The target is a type II toxin-antitoxin system RelE/ParE family toxin from Stomatobaculum longum.

Target sequence: MNQLHFSPSAQQDLLKIKQYIEEELRNPTAAESTVQRILQSLHILKQYAQAGTPLATLTAVKTDYRFITGGNYMSFYRIRQTDIYIDRILYSHRDYLRTLLQPAPSADNSDDEAETFH

Starting minibinder sequence: SKLKYINRLFDRIEELLRKKGDIEGIREARARRRKVKKSNLSEEEKFDIIIELFEIIIDIEEENQ

Here is the predicted structure of the unmutated complex.
């Protein structure tokens, strides 16, 4: 089976999604079911690493990212043999290409430009 | 907190295992919960446990299909 690895950004993405639904939308049940739906989509990758869609089908930018959808959220990952690196988990109606494919920002403004939830 | 969430996920796992009649699974889940409660876990370790517990839930739910 393949191994899933969540980047620090992906970990924050998931926890901020949970927190937003729980606190701002006042819906703890939906927060848990949303997190579970995201993780269910990623669980498929443990057996089928290529189940997600190549991001290159959606953009002219050369990339080896794939994505898989769980509810209204897209999880962006890369395959390295039996290791699956989940780099971001983003809302599907957002400009995720800008967020995912940005050059690494300087340390001074990384927080301000890493908006993962809207 | 993450520990509060971890406890809720263990509760869900025990409920699912109880519906299956999996007595050994319940014993294992309870033993693992006790080890987690005794551990001095970093925030990163707590995240990893949350993911592992969700994967257990997903596996149990898929076995019922």
């Amino acid at each position: 089976m393949n191994q899933l690895h969540f980047s620090p950004s992906a970990q924050q993405d998931l926890l901020k999604i949970k927190q937003y639904i729980e606190e701002e939308l006042r819906n703890p049940t939906a927060a848990e079911s949303t997190v579970q739906r995201i993780l269910q989509s990623l669980h498929i990758l443990k057996q089928y690493a290529q189940a997600g869609t190549p991001l290159a089908t959606l953009t002219a930018v050369k990339t080896d990212y794939r994505f898989i959808t769980g509810g209204n959220y897209m999880s962006f990952y890369r395959i390295r043999q039996t290791d699956i690196y989940i780099d971001r988990i983003l809302y599907s109606h957002r400009d995720y290409l800008r967020t995912l494919l940005q050059p690494a920002p300087s340390a001074d403004n990384s927080d301000d430009e890493a908006e993962t939830f809207h | 907190s993450k520990l509060k969430y971890i406890n809720r996920l263990f509760d869900r796992i025990e409920e699912l295992l109880r519906k299956k009649g999996d007595i050994e699974g319940i014993r294992e889940a309870r033993a693992r919960r006790r080890k987690v409660k005794k551990s001095n876990l970093s925030e990163e370790e707590k995240f990893d446990i949350i993911i592992e517990l969700f994967e257990i839930i997903i596996d149990i739910e898929e076995e019922n299909q």

Every structure and binding outcome here comes from prediction, and none from measurement.

## Round 1: I58->H

I58, on the binder's third helix, rests against target L39, Q40 and H43. Changing it to histidine is predicted to weaken binding, so the starting design remains the parent. The mutant cannot be placed reliably, but a polar ring is probably a poor substitute for an aliphatic side chain beside L39.

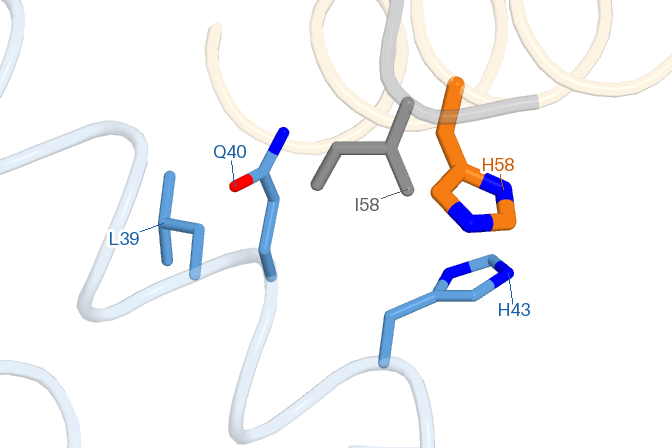
Binder I58->H, with the old side chain in gray, the new one in orange, and target L39, Q40 and H43 in blue. These views use one predicted model apiece and draw its polar contacts as dashes; the description keeps to bonds found in a majority of the models.

## Round 2: F47->E

Earlier on the same helix, binder F47 lies against target F6, Q11, L14 and L15. With glutamate there, the modelled interaction gets weaker. The new contacts are uncertain; the likely cost is trading an aromatic ring for a charge on a mostly hydrophobic patch.

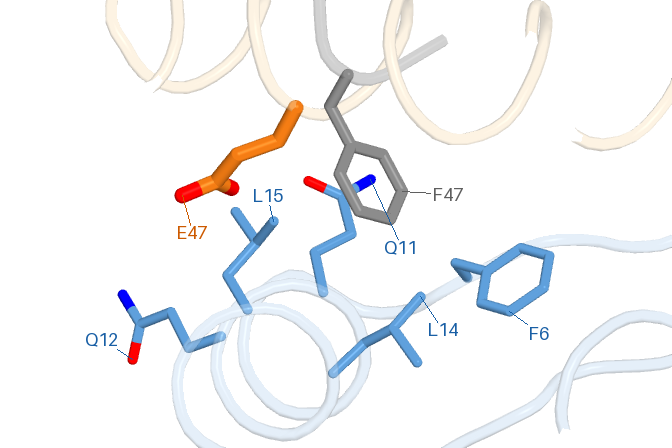
Binder F47->E, shown with target F6, Q11, Q12, L14 and L15.

## Round 3: E55->R

This mutation reverses the charge of binder E55, a helix 3 residue that forms a salt bridge with target K46. It is predicted to destabilize the complex. No dependable arrangement emerges, though arginine would presumably replace the attraction to K46 with repulsion.

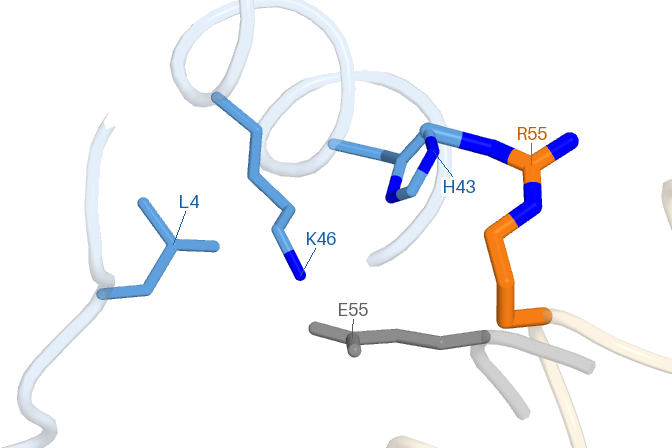
Binder E55->R, shown with target L4, H43 and K46.

## Round 4: F54->I

Binder F54, midway along helix 3, covers target V35, Q36 and L39. Isoleucine leaves predicted binding about the same, and the parent keeps F54. The smaller side chain reaches only L39, while binder R12 and E61 lose their hydrogen bonds to target Q36. The contacts do not explain why these losses cost so little.

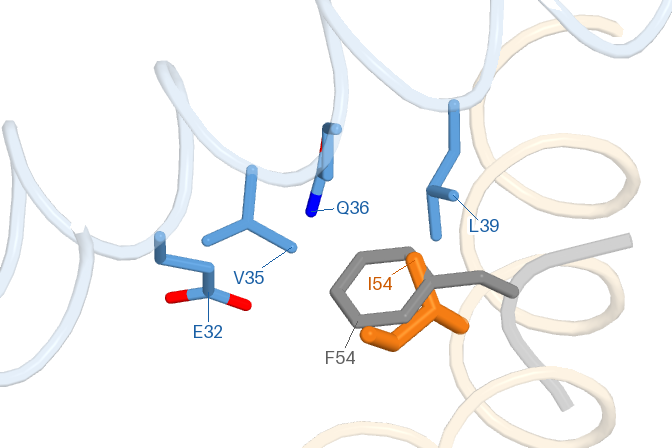
Binder F54->I, shown with target E32, V35, Q36 and L39.

## Round 5: E44->T

Threonine replaces binder E44, which only grazes target Q11 from helix 3. The modelled interaction is essentially unchanged, and the mutation is not kept. Where the threonine sits is unclear, but the glutamate probably contributes little at this edge.

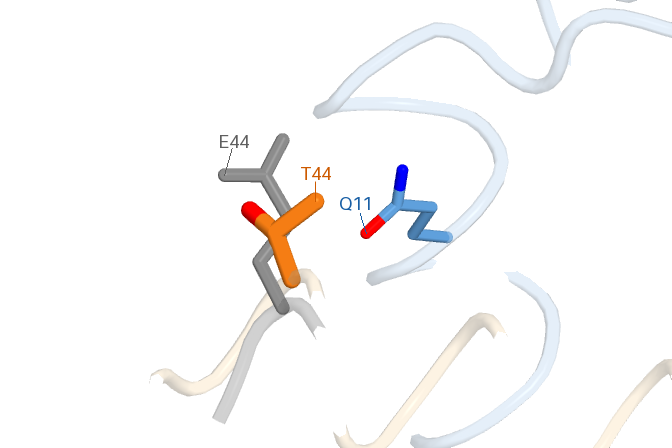
Binder E44->T, shown with target Q11.

## Round 6: I58->V

Valine trims one carbon from binder I58, where it meets target L39, Q40 and H43. The trim is predicted to weaken binding. The model gives no trustworthy placement, but together with the histidine result this suggests that isoleucine's size and shape matter as well as its nonpolar character.

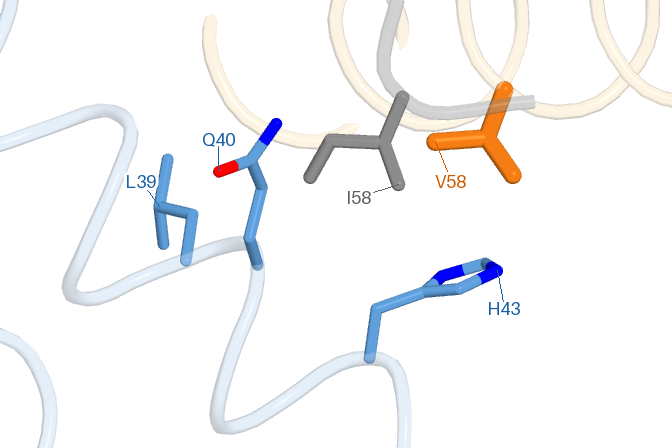
Binder I58->V, shown with target L39, Q40 and H43.

## Round 7: E62->Y

Near the end of helix 3, binder E62 makes only glancing contact with target H43. Tyrosine in its place is predicted to destabilize the complex. Its contacts are unresolved, and one possibility is that the bulky ring fits poorly near H43.

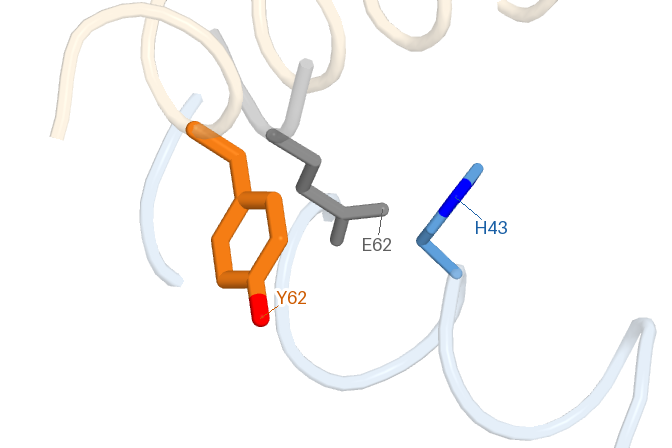
Binder E62->Y, shown with target H43.

## Round 8: F47->W

Tryptophan enlarges the ring that binder F47 sets against target F6, Q11, L14 and L15. The modelled interaction gets weaker, with no clear position for the new side chain. Aromatic character alone seems insufficient, perhaps because the patch is shaped for a smaller ring.

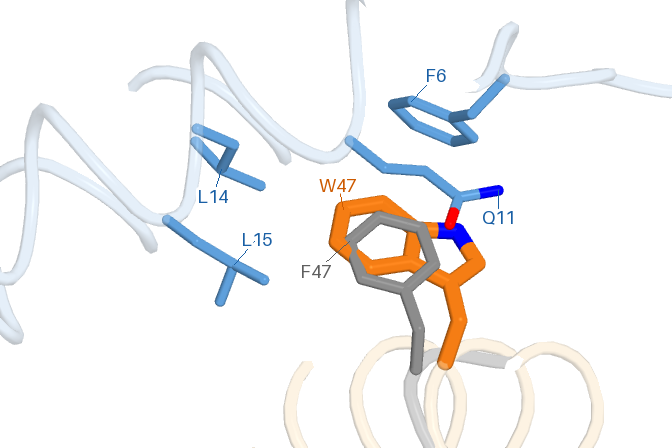
Binder F47->W, shown with target F6, Q11, L14 and L15.

## Round 9: E62->K

Lysine reverses the charge of binder E62, at the fringe of target H43. Predicted binding holds roughly level, and the parent stays. Although the geometry is uncertain, the result suggests that a negative charge is not required here.

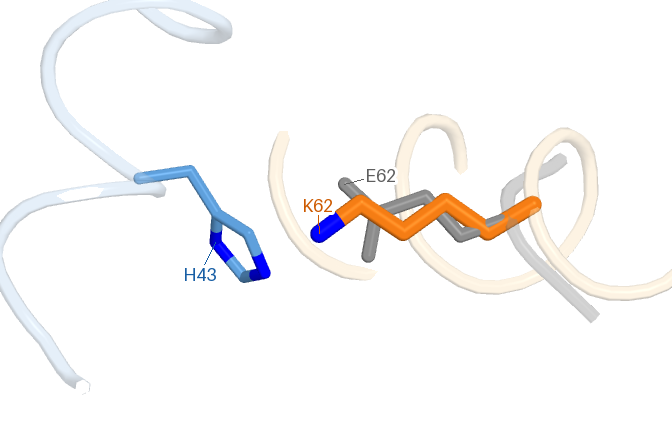
Binder E62->K, shown with target H43.

## Round 10: R12->Q

From helix 1, binder R12 forms a salt bridge with target E32 and a hydrogen bond to target Q36. Substituting glutamine is predicted to weaken binding. The new contacts cannot be assigned, but a shorter, neutral side chain cannot keep the salt bridge and may also fall short of Q36.

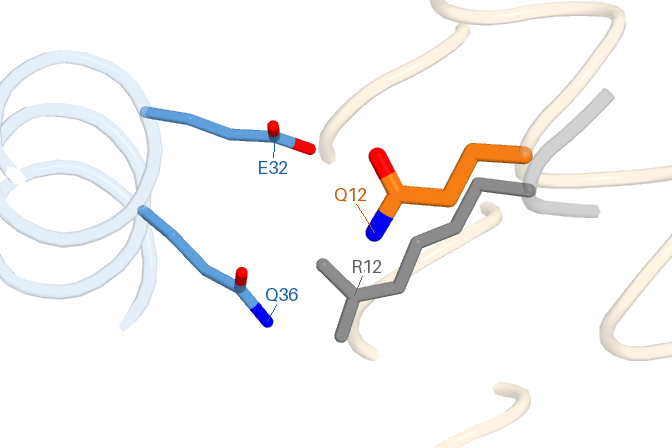
Binder R12->Q, shown with target E32 and Q36.

## Round 11: I51->L

Binder I51, on helix 3, sits against target F6 and L39. Leucine, equal in size but differently branched, is predicted to destabilize the complex. Without a reliable structure the reason is tentative: branching farther from the backbone may put bulk where the target has little room.

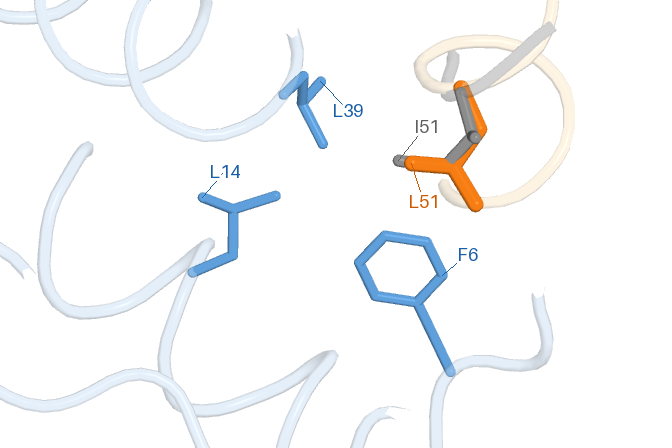
Binder I51->L, shown with target F6, L14 and L39.

## Round 12: E62->D

Aspartate shortens binder E62, which just brushes target H43, while keeping its charge. The modelled interaction stays about as strong, so E62 remains. The placement is again doubtful, but this position appears tolerant of either charge, with tyrosine the only tested replacement that carries a cost.

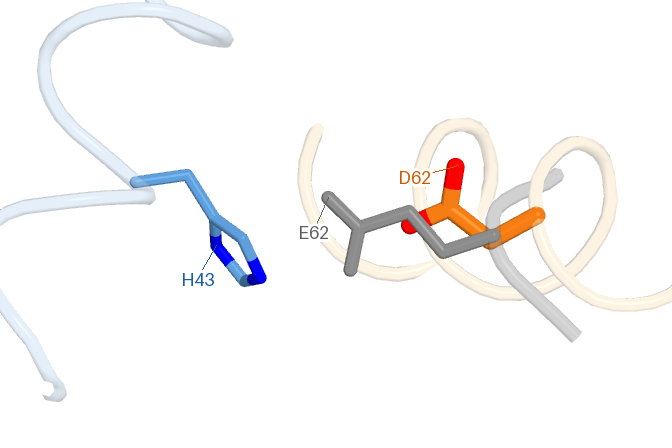
Binder E62->D, shown with target H43.

## Round 13: E55->D

The same shortening is applied to binder E55, the salt-bridge partner of target K46. It is predicted to strengthen binding greatly, and this design becomes the parent.

D55 keeps the bridge to K46 and now also packs against target H43 and forms a hydrogen bond with it. The shorter side chain probably holds its carboxylate where it can serve both residues, with less flexibility to lose on binding. Set beside the arginine result, this suggests that both charge and length matter.

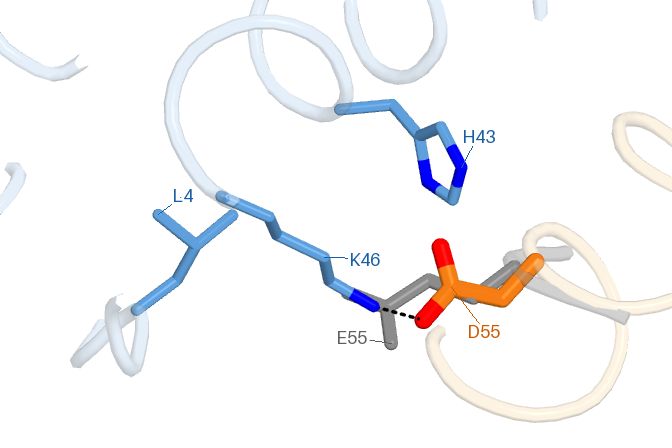
Binder E55->D, shown with target L4, H43 and K46.

## Round 14: I57->Q

In the D55 parent, glutamine replaces binder I57, a helix 3 residue in marginal contact with target Q36. The modelled interaction gets much weaker, and the mutant has no well-defined placement. So light a contact does not explain the loss; I57 may instead support the binder's own helical packing.

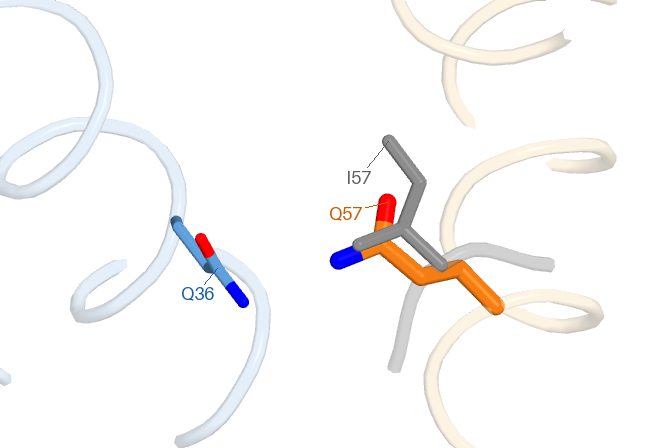
Binder I57->Q, shown with target Q36.

## Round 15: I58->A

Alanine removes most of the side chain that binder I58 presents to target L39, Q40 and H43. This is predicted to destabilize the complex severely. The resulting structure is uncertain, but a lone methyl group probably leaves that surface poorly covered, in keeping with the valine result.

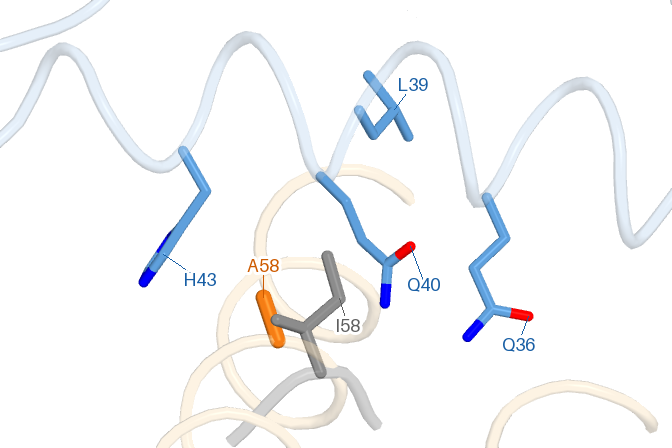
Binder I58->A, shown with target Q36, L39, Q40 and H43.

## Round 16: I51->V

Valine takes one carbon from binder I51, which contacts target F6 and L39. The mutation is predicted to stabilize the complex and joins D55 in the parent.

V51 touches only F6, and binder I58 loses its packing against target L39 and H43, so the contacts do not account for the gain. Given the leucine result, which comes from an earlier parent, a compact side chain branched near the backbone may let the helix settle more comfortably.

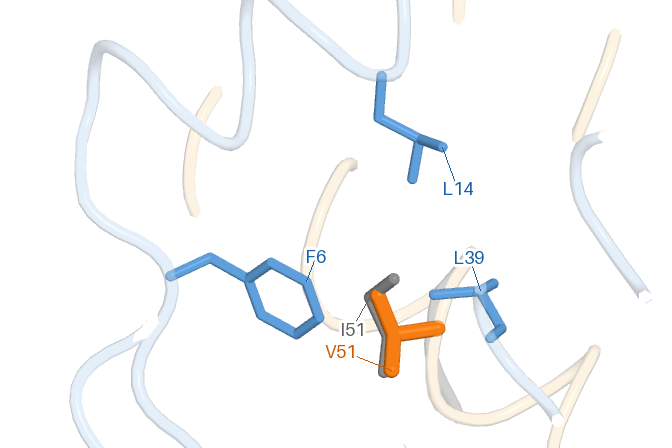
Binder I51->V, shown with target F6, L14 and L39.

## Round 17: I57->T

Binder I57, which skims target Q36, becomes threonine, similarly branched but smaller and polar. The change is predicted to weaken binding sharply, and no contacts can be read with confidence. Glutamine and threonine both add polarity, which supports the inference that the binder needs hydrophobic bulk here for its own structure.

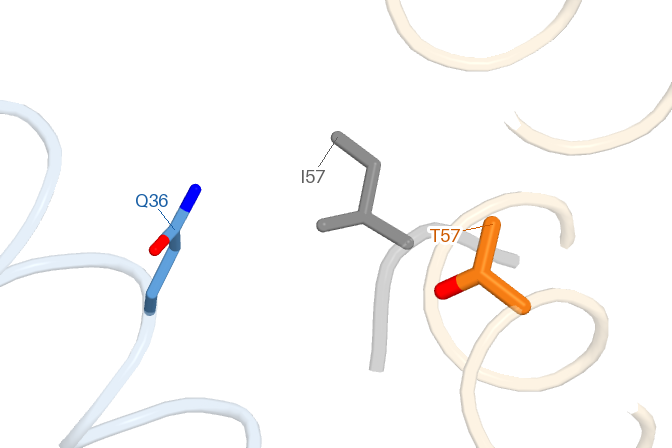
Binder I57->T, shown with target Q36.

## Round 18: F47->M

In the current parent, binder F47 contacts target F6, Q11 and L14. With methionine, the modelled interaction gets far weaker. Its position is unresolved, but a flexible chain probably cannot reproduce the packing of a flat ring. Together with glutamate and tryptophan, this points to a specific fit for phenylalanine.

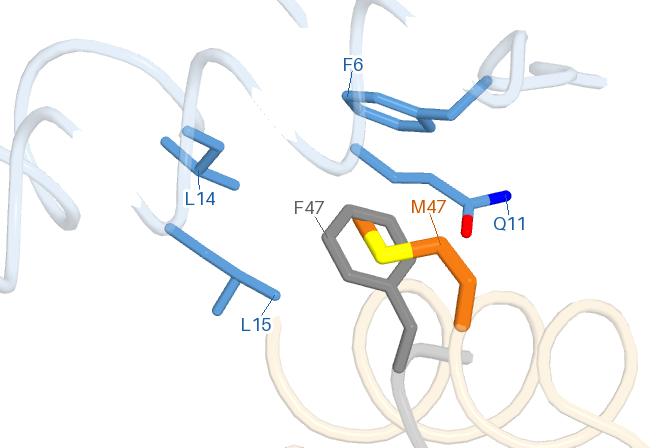
Binder F47->M, shown with target F6, Q11, L14 and L15.

## Round 19: Y5->W

On helix 1, binder Y5 leans against target K18. Replacing it with tryptophan is predicted to stabilize the complex greatly, and the mutation is carried forward.

W5 retains K18, adds packing against target V35 and forms a hydrogen bond to target E32. The larger indole likely spans the nonpolar parts of K18 and V35 while offering its ring NH as a donor, which would suit this mixed polar and hydrophobic surface.

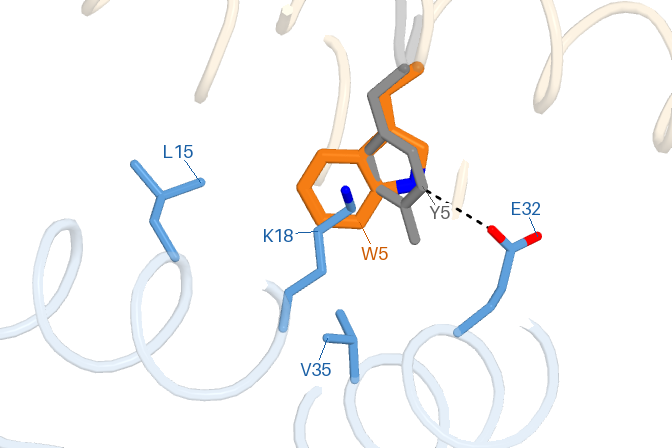
Binder Y5->W, shown with target L15, K18, E32 and V35.

## The resulting design

The best design is Y5->W + I51->V + E55->D. It is predicted to bind far more strongly than the starting design, and its interface is modelled with confidence.

Final sequence: SKLKWINRLFDRIEELLRKKGDIEGIREARARRRKVKKSNLSEEEKFDIIVELFDIIIDIEEENQ

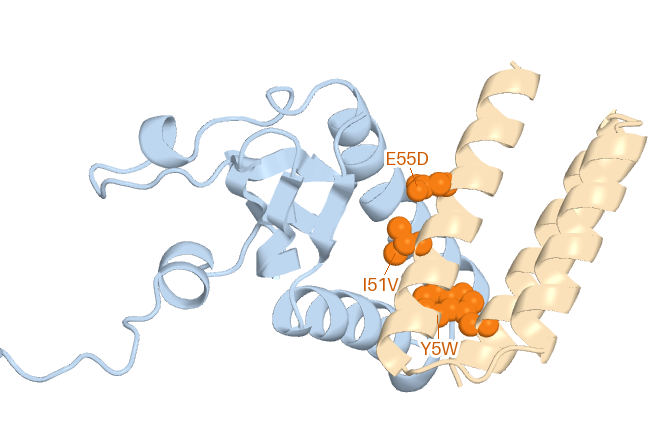
The final complex, with the target in pale blue, the binder in pale orange, and the side chains from Y5->W + I51->V + E55->D as orange spheres.

## What the target wants

The predictions favor a closely fitted nonpolar face on binder helix 3: phenylalanine at 47 against target F6, Q11 and L14, a compact valine at 51 against target F6, and isoleucine at 58 against target L39 and Q40. Binder F54 covers target E32, V35, Q36 and L39, although isoleucine does about as well in the starting design.

Beside that face, they favor aspartate at binder position 55, engaging target H43 and K46. On helix 1, they favor tryptophan at 5 for target K18, V35 and E32, and arginine at 12 for target E32 and Q36. Binder D59 and E61 form hydrogen bonds to target H43 and Q36 respectively, but their importance is untested.

Binder positions 44 and 62 allow some variation without predicted gain. The changes to avoid in the binder are replacing F47, leucine at 51, a positive charge at 55, smaller or polar residues at 58, tyrosine at 62 and glutamine at 12. The predictions also favor keeping binder I57 hydrophobic, even though it hardly meets the target.